Student: The target is a Cro/CI family transcriptional regulator from Comamonadaceae: MNTAELITFFRTQAVAARALGCAQSTIAEWVAGGAIPDCRQYQVQLATQGVLKADKPALRCLSLYATPLFSRQED

The starting binder is an antibody Fv: VH: EVQLLESGPGLVKPSQTLSLTCTVSGGSVSSGHDAWSWIRQHPGKGLEWIGYIFSKGRANYNPSLKSRVAMSVDTSKNQFSLTLSSVTAADTAVYYCARISSTPDSESIWGQGTLVTVSS VL: DIQMTQSPSSLSASVGDRVTIACRASQSIIFLLNWYQQKPGKAPKLLIYAADYLESGVPSRFSGSGSGTDFTLTISSVRPEDFATYFCQQFFSLPFTFGQGTKVDIK

Predicted starting complex, target first:
Amino acid sequence: MNTAELITFFRTQAVAARALGCAQSTIAEWVAGGAIPDCRQYQVQLATQGVLKADKPALRCLSLYATPLFSRQED
Amino acid sequence: EVQLLESGPGLVKPSQTLSLTCTVSGGSVSSGHDAWSWIRQHPGKGLEWIGYIFSKGRANYNPSLKSRVAMSVDTSKNQFSLTLSSVTAADTAVYYCARISSTPDSESIWGQGTLVTVSS
Amino acid sequence: DIQMTQSPSSLSASVGDRVTIACRASQSIIFLLNWYQQKPGKAPKLLIYAADYLESGVPSRFSGSGSGTDFTLTISSVRPEDFATYFCQQFFSLPFTFGQGTKVDIK
């Protein structure tokens, strides 16, 4: 998914940030850069019940079920 | 100022295909920041979401309608469209088109609605 | 499908009354709920998005609250222009289902 699809689903950056448990500034960075990091796309897919789908296989992100990537604001 | 206007036949016979067009003025259907949606309201109350589509053709449909519905975007005419096949009396409704914007100051904008009656 | 049930189906209020409308989801939608106002012959208008966010241009007498399955729209002091039908809608999962509506009439 792209940033337009993300914001259309959640309506605003603030709502997207709340749903994903991250800072709104993180969402703003994705919008400004025109891309959502690969592992964050997987988080979005889960948060939207599969309505928005990640563009790439989530193989690296499969280890995130117990990893710190969701606890870090790195993308 | 963006405005949306639905157009199409007001009467459709059972088993035919319903075709509706939404004309966008004051904005671009190809903006890349917007989703273009169809919603219908059945007589006497019920609102039902039909689907939305992006200008690049990615769409999400109501699963109960997915086998009969298609949506498309025509950037040359600044329009987006709905087709619903094999209609029955249950498809009688007021049909609304709407824009869902991802930009901060853009409001959700709905057309005025068009009544479609399915009757022999 | 997630069923959205509104209560009451209709109510009568005098100008200045506090009006409260409930919406219940058949399963948790966390906070992903919209409220719409519809006047006769008009398209629905978004009032509240994501449970408690006020849409731009909507009067502050409108507010939303709730999470999980139970949500409320409140009009703190109803005005003549608020007599309309109100709908909730979930956007947690497809299809994005609506409540059946609550008609607010003048007393």

Numbering each chain sequentially, how does the binder sit?

Tutor: Nothing here has been made or assayed, so structures and outcomes are all predictions. VH Phe54 lies against the target's helical Ala4, Glu5 and Thr8, and VH Arg58 forms a salt bridge with Glu5. VL Phe31 covers another helical patch: Val15, Arg18 and Ala19. VL Glu55 and Asp52 pair with target Arg11 and Arg18 respectively, while CDR-L3 meets Phe9, Gln49 and Val51.

Student: Should isoleucine in place of VH Arg58, tryptophan in place of VL Phe31 and valine in place of VL Ser93 together bind worse than this baseline?

Tutor: Yes, far worse in the prediction. The originals touch target Glu5, the Val15 patch and Gln49 respectively, but the variant has no reliable pose. No single change can be blamed.

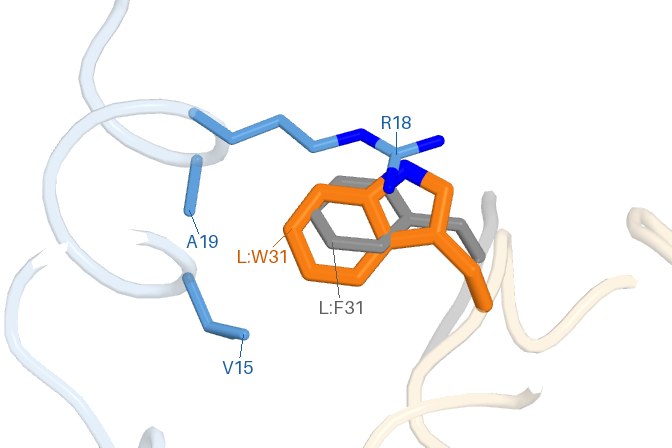
Tryptophan in place of VL Phe31 by target Val15, Arg18 and Ala19, with old side chains gray, new ones orange and the target blue. Only one of the repeated predictions is pictured each time, with dashes for its possible hydrogen bonds; the discussion ignores those that don't recur across predictions.

Student: Where does asparagine in place of VH Arg58 land on its own?

Tutor: Far below the baseline in predicted binding. Asparagine hydrogen-bonds to target Glu5 but loses the packing and salt bridge, suggesting that this acid needs a long, positive partner.

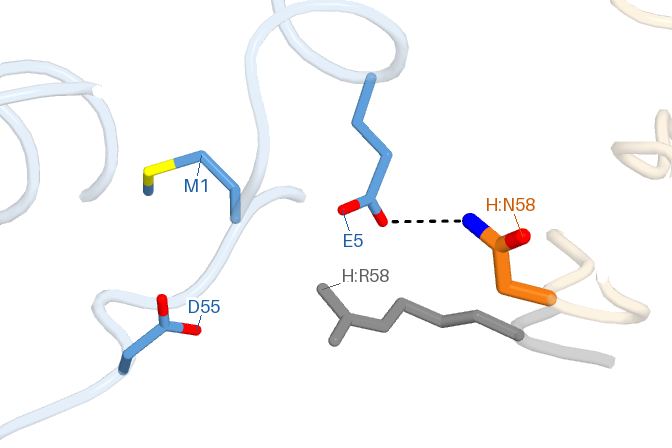
Asparagine in place of VH Arg58, with target Met1, Glu5 and Asp55.

Student: Does alanine in place of VL Ser93 compromise recognition?

Tutor: No, predicted recognition is about the same. Both residues rest against target Gln49, so the hydroxyl seems dispensable. The baseline keeps serine.

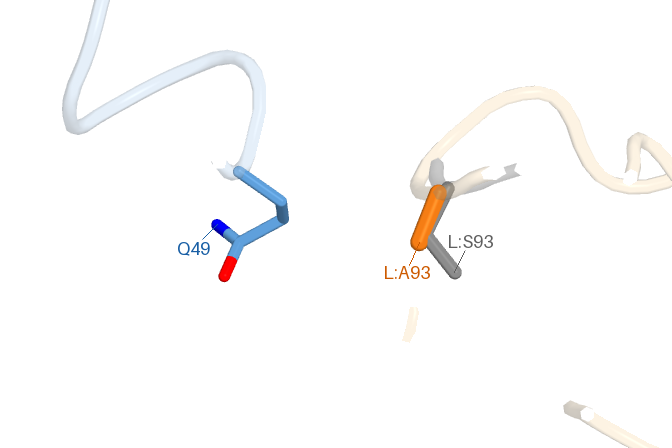
Alanine in place of VL Ser93, with target Gln49.

Student: Does threonine in place of VL Phe31 weaken or strengthen the association?

Tutor: It is predicted to weaken it greatly, and no dependable pose emerges. A small polar side chain probably cannot replace a ring spanning target Val15, Arg18 and Ala19.

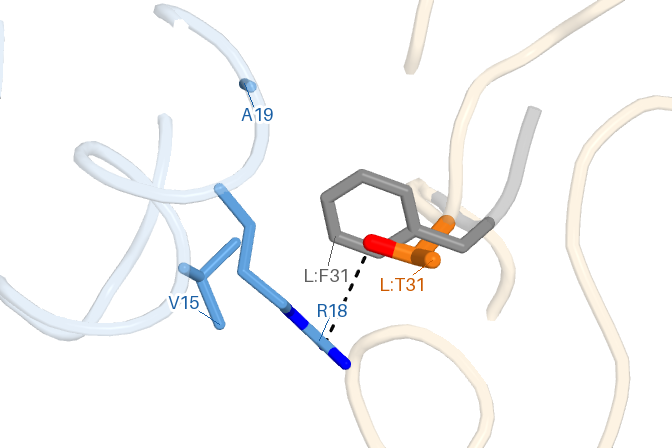
Threonine in place of VL Phe31, with target Val15, Arg18 and Ala19.

Student: Should aspartate in place of VH Gly57 bind worse?

Tutor: No, it is expected to bind better, and it joins the baseline. Neither residue at this CDR-H2 position keeps a steady hold on the target, so contacts do not explain the gain.

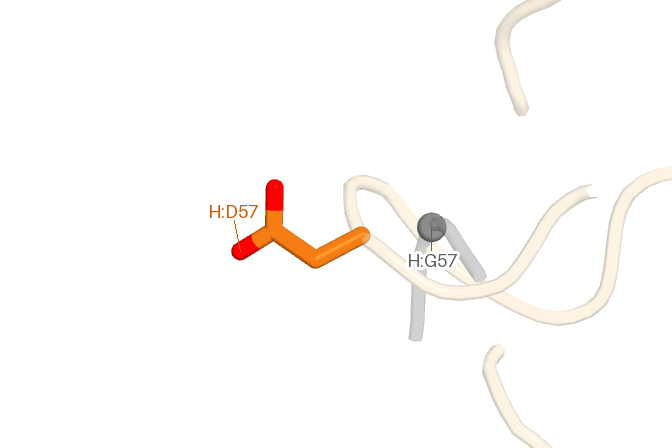
Aspartate in place of VH Gly57, with the old binder overlaid on the new pose and no target residue near enough to draw.

Student: Where does tyrosine in place of VH Arg58 land?

Tutor: Far below the baseline in computed binding, with an uncertain pose. Tyrosine has bulk but, like asparagine, no charge, which again points to the salt bridge with target Glu5.

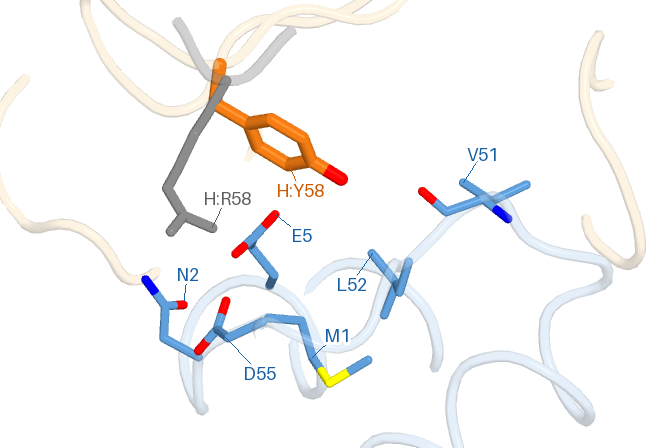
Tyrosine in place of VH Arg58, overlaid on the earlier pose, with target Met1, Asn2, Glu5, Val51, Leu52 and Asp55.

Student: Do leucine in place of VH Gly32, isoleucine in place of VL Phe31 and proline in place of VL Tyr49 together compromise recognition?

Tutor: Yes, severely, by prediction. Gly32 only grazes target Asn2 and Ala4, but Phe31 covers the Val15 patch and the framework residue Tyr49 lies against Arg11, Thr12 and Val15. No trustworthy pose remains. Losing both rings could account for that, though this round cannot separate the changes.

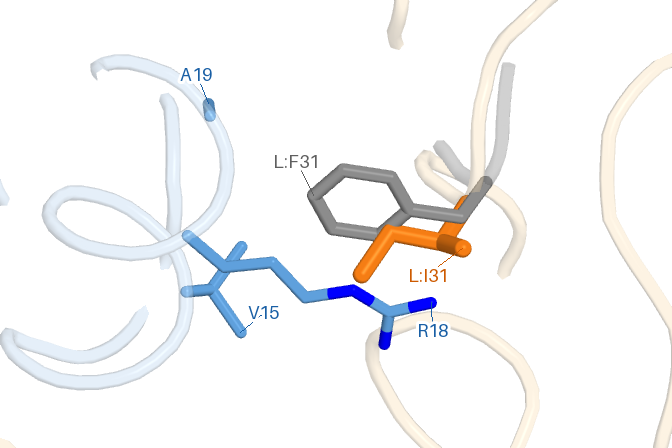
Isoleucine in place of VL Phe31, overlaid on the earlier pose, with target Val15, Arg18 and Ala19.

Student: Does arginine in place of VL Ile30 weaken or strengthen the association?

Tutor: It strengthens it in the model and is carried forward. Isoleucine makes no lasting contact from this CDR-L1 position, whereas arginine hydrogen-bonds to the backbone of target Ala19. Its reach and hydrogen-bond donors probably provide an extra anchor.

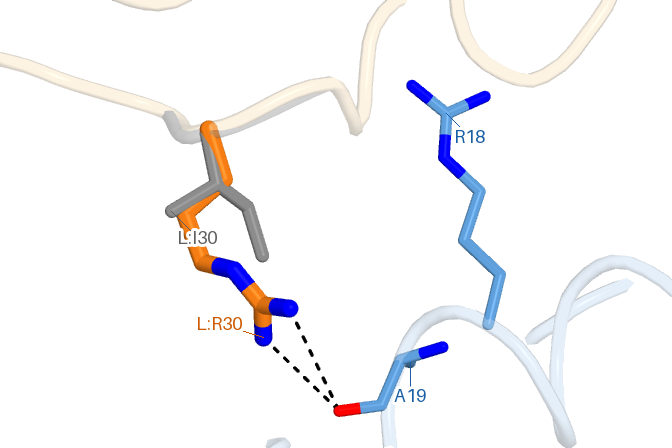
Arginine in place of VL Ile30, with target Arg18 and Ala19.

Student: Should arginine in place of VH Asn60 bind worse?

Tutor: No, it is expected to bind about as well, so asparagine stays. Asn60 just brushes target Val51, while arginine packs against it and hydrogen-bonds to its backbone. It also approaches target Lys53, and repulsion may cancel the benefit.

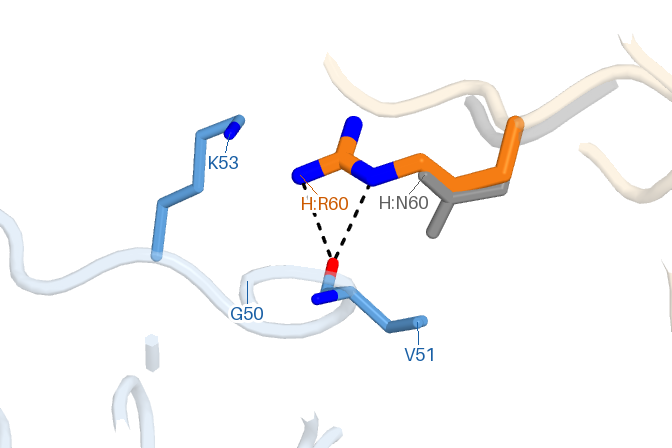
Arginine in place of VH Asn60, with target Gly50, Val51 and Lys53.

Student: Where does proline in place of VH Glu107 land?

Tutor: On par in predicted binding, and the baseline stands. A faint contact with target Arg11 disappears, while VH Ser102 settles against Ile7. This CDR-H3 glutamate apparently contributes little.

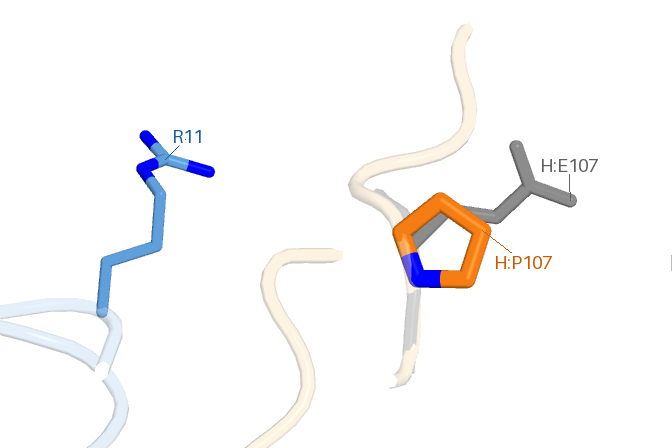
Proline in place of VH Glu107, with target Arg11.

Student: Does arginine in place of VH Phe54 compromise recognition?

Tutor: Yes, predicted recognition suffers. Arginine still lies against target Ala4 and Glu5, and swaps packing on Thr8 for a hydrogen bond. VH Ser102 gains contact with Ile7, but VH Arg58 loses a salt bridge that the baseline by now makes with target Asp55. The ring may fit this helix better, and a second positive charge may unsettle Arg58.

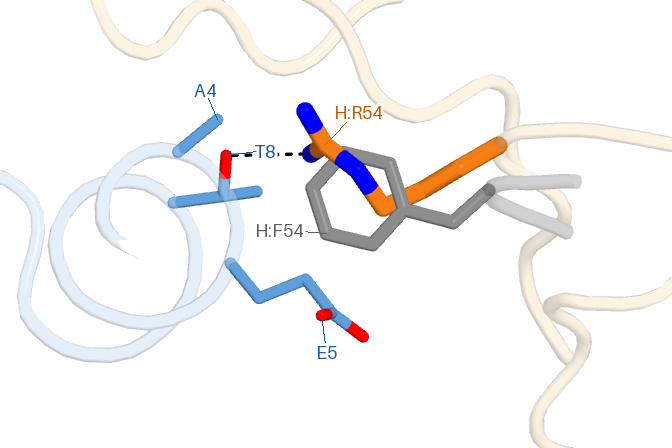
Arginine in place of VH Phe54, with target Ala4, Glu5 and Thr8.

Student: Do glutamate in place of VH Ser106, valine in place of VH Ser108 and aspartate in place of VL Glu55 together weaken or strengthen the association?

Tutor: They are predicted to strengthen it, and all enter the baseline. Both serines only skim target Arg11 beforehand. Now Glu106 hydrogen-bonds to it through backbone, Val108 packs against it, and VL Asp55 preserves the salt bridge. Elsewhere, VH Asn60 gains a hydrogen bond to the backbone of target Val51, while VH Phe54 loses packing on Thr8 and VL Leu46 on Arg11. A snugger setting for Arg11 is a plausible cause, but the credit belongs to the group.

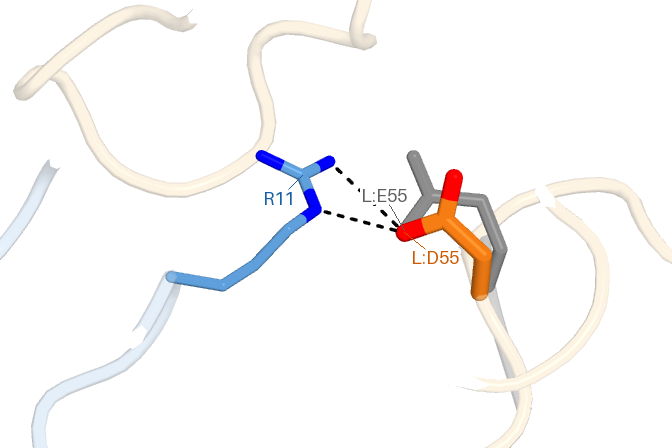
Aspartate in place of VL Glu55, with target Arg11.

Student: Should tyrosine in place of VL Phe31 bind worse?

Tutor: Yes, it is expected to. The ring keeps target Arg18 but stops packing on Val15 and Ala19. It hydrogen-bonds to the Ala19 backbone, while VL Arg30 loses its own bond there. VH Phe54 and Ser102 pick up target Thr8 and Ile7, yet the hydroxyl seems to trade away useful nonpolar contact for a bond the binder already has.

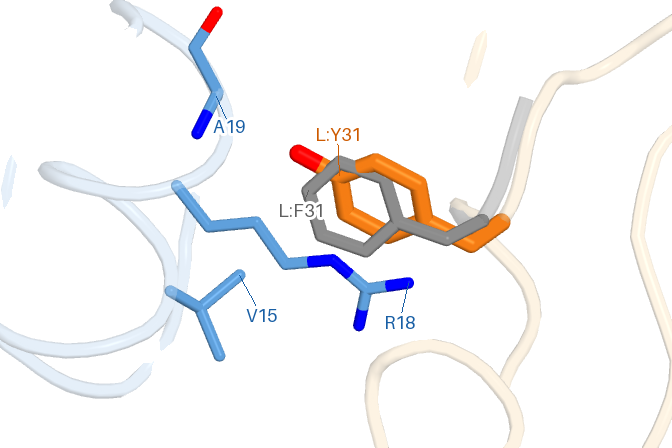
Tyrosine in place of VL Phe31, with target Val15, Arg18 and Ala19.

Student: Where does phenylalanine in place of VL Leu94 land?

Tutor: Below the baseline in predicted binding. Leucine sits against target Val51, which the ring hardly reaches, although VL Arg30 and Leu46 gain packing on target Ala19 and Arg11. Shape seems to matter more than size here.

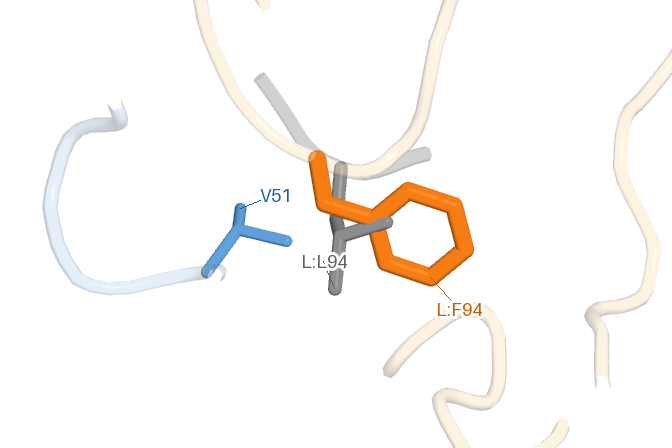
Phenylalanine in place of VL Leu94, with target Val51.

Student: On the current baseline, does threonine in place of VL Phe31 compromise recognition?

Tutor: Yes, the predicted loss is again large. Threonine touches and hydrogen-bonds to target Arg18 but leaves Val15 and Ala19, and VL Arg30 loses its backbone bond. Added contacts from VH Phe54, VL Leu46 and VL Ala50 do not compensate. As with tyrosine, a polar bond appears a poor substitute for covering the patch.

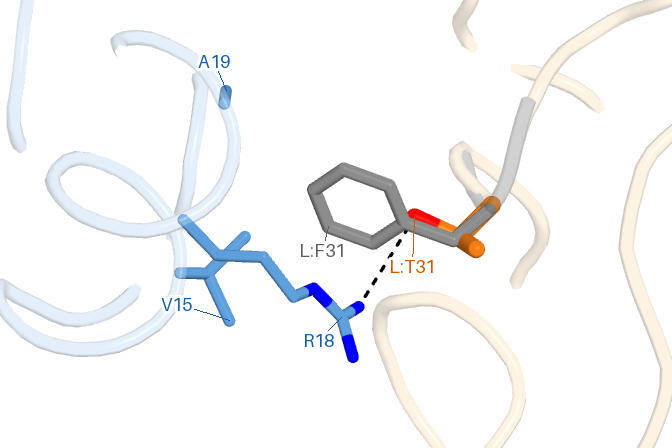
Threonine in place of VL Phe31, with target Val15, Arg18 and Ala19.

Student: Which design comes out best overall?

Tutor: The one carrying VH Asp57, Glu106 and Val108 with VL Arg30 and Asp55. Its modelled interface is confident, and it is predicted to bind far better than the start.

Its sequence is: VH: EVQLLESGPGLVKPSQTLSLTCTVSGGSVSSGHDAWSWIRQHPGKGLEWIGYIFSKDRANYNPSLKSRVAMSVDTSKNQFSLTLSSVTAADTAVYYCARISSTPDEEVIWGQGTLVTVSS VL: DIQMTQSPSSLSASVGDRVTIACRASQSIRFLLNWYQQKPGKAPKLLIYAADYLDSGVPSRFSGSGSGTDFTLTISSVRPEDFATYFCQQFFSLPFTFGQGTKVDIK

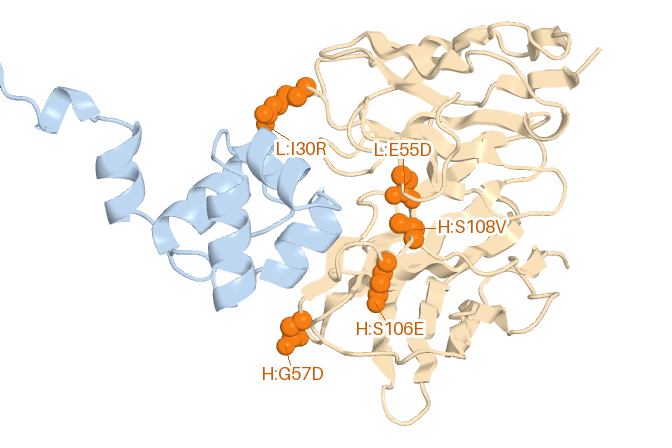
The whole final complex, with the target pale blue, the binder pale orange and side chains differing from the start as orange spheres.

Student: What does this target want from a binder?

Tutor: The predictions favor arginine at VH 58 for target Glu5 and Asp55, with phenylalanine at VH 54 against the neighboring helix surface. They favor phenylalanine at VL 31 across Val15, Arg18 and Ala19, arginine at VL 30 for the Ala19 backbone, and leucine at VL 94 against Val51. Target Arg11 suits the combination of VH Glu106, VH Val108 and VL Asp55. Aspartate at VH 57 helps for unclear reasons, while VL 93, VH 60 and VH 107 tolerate the changes tried.

They argue against removing the charge at VH 58, putting arginine at VH 54, introducing a polar group at VL 31 or enlarging VL 94 to a ring. A new hydrogen bond does not make up for lost packing or a lost salt bridge in these models.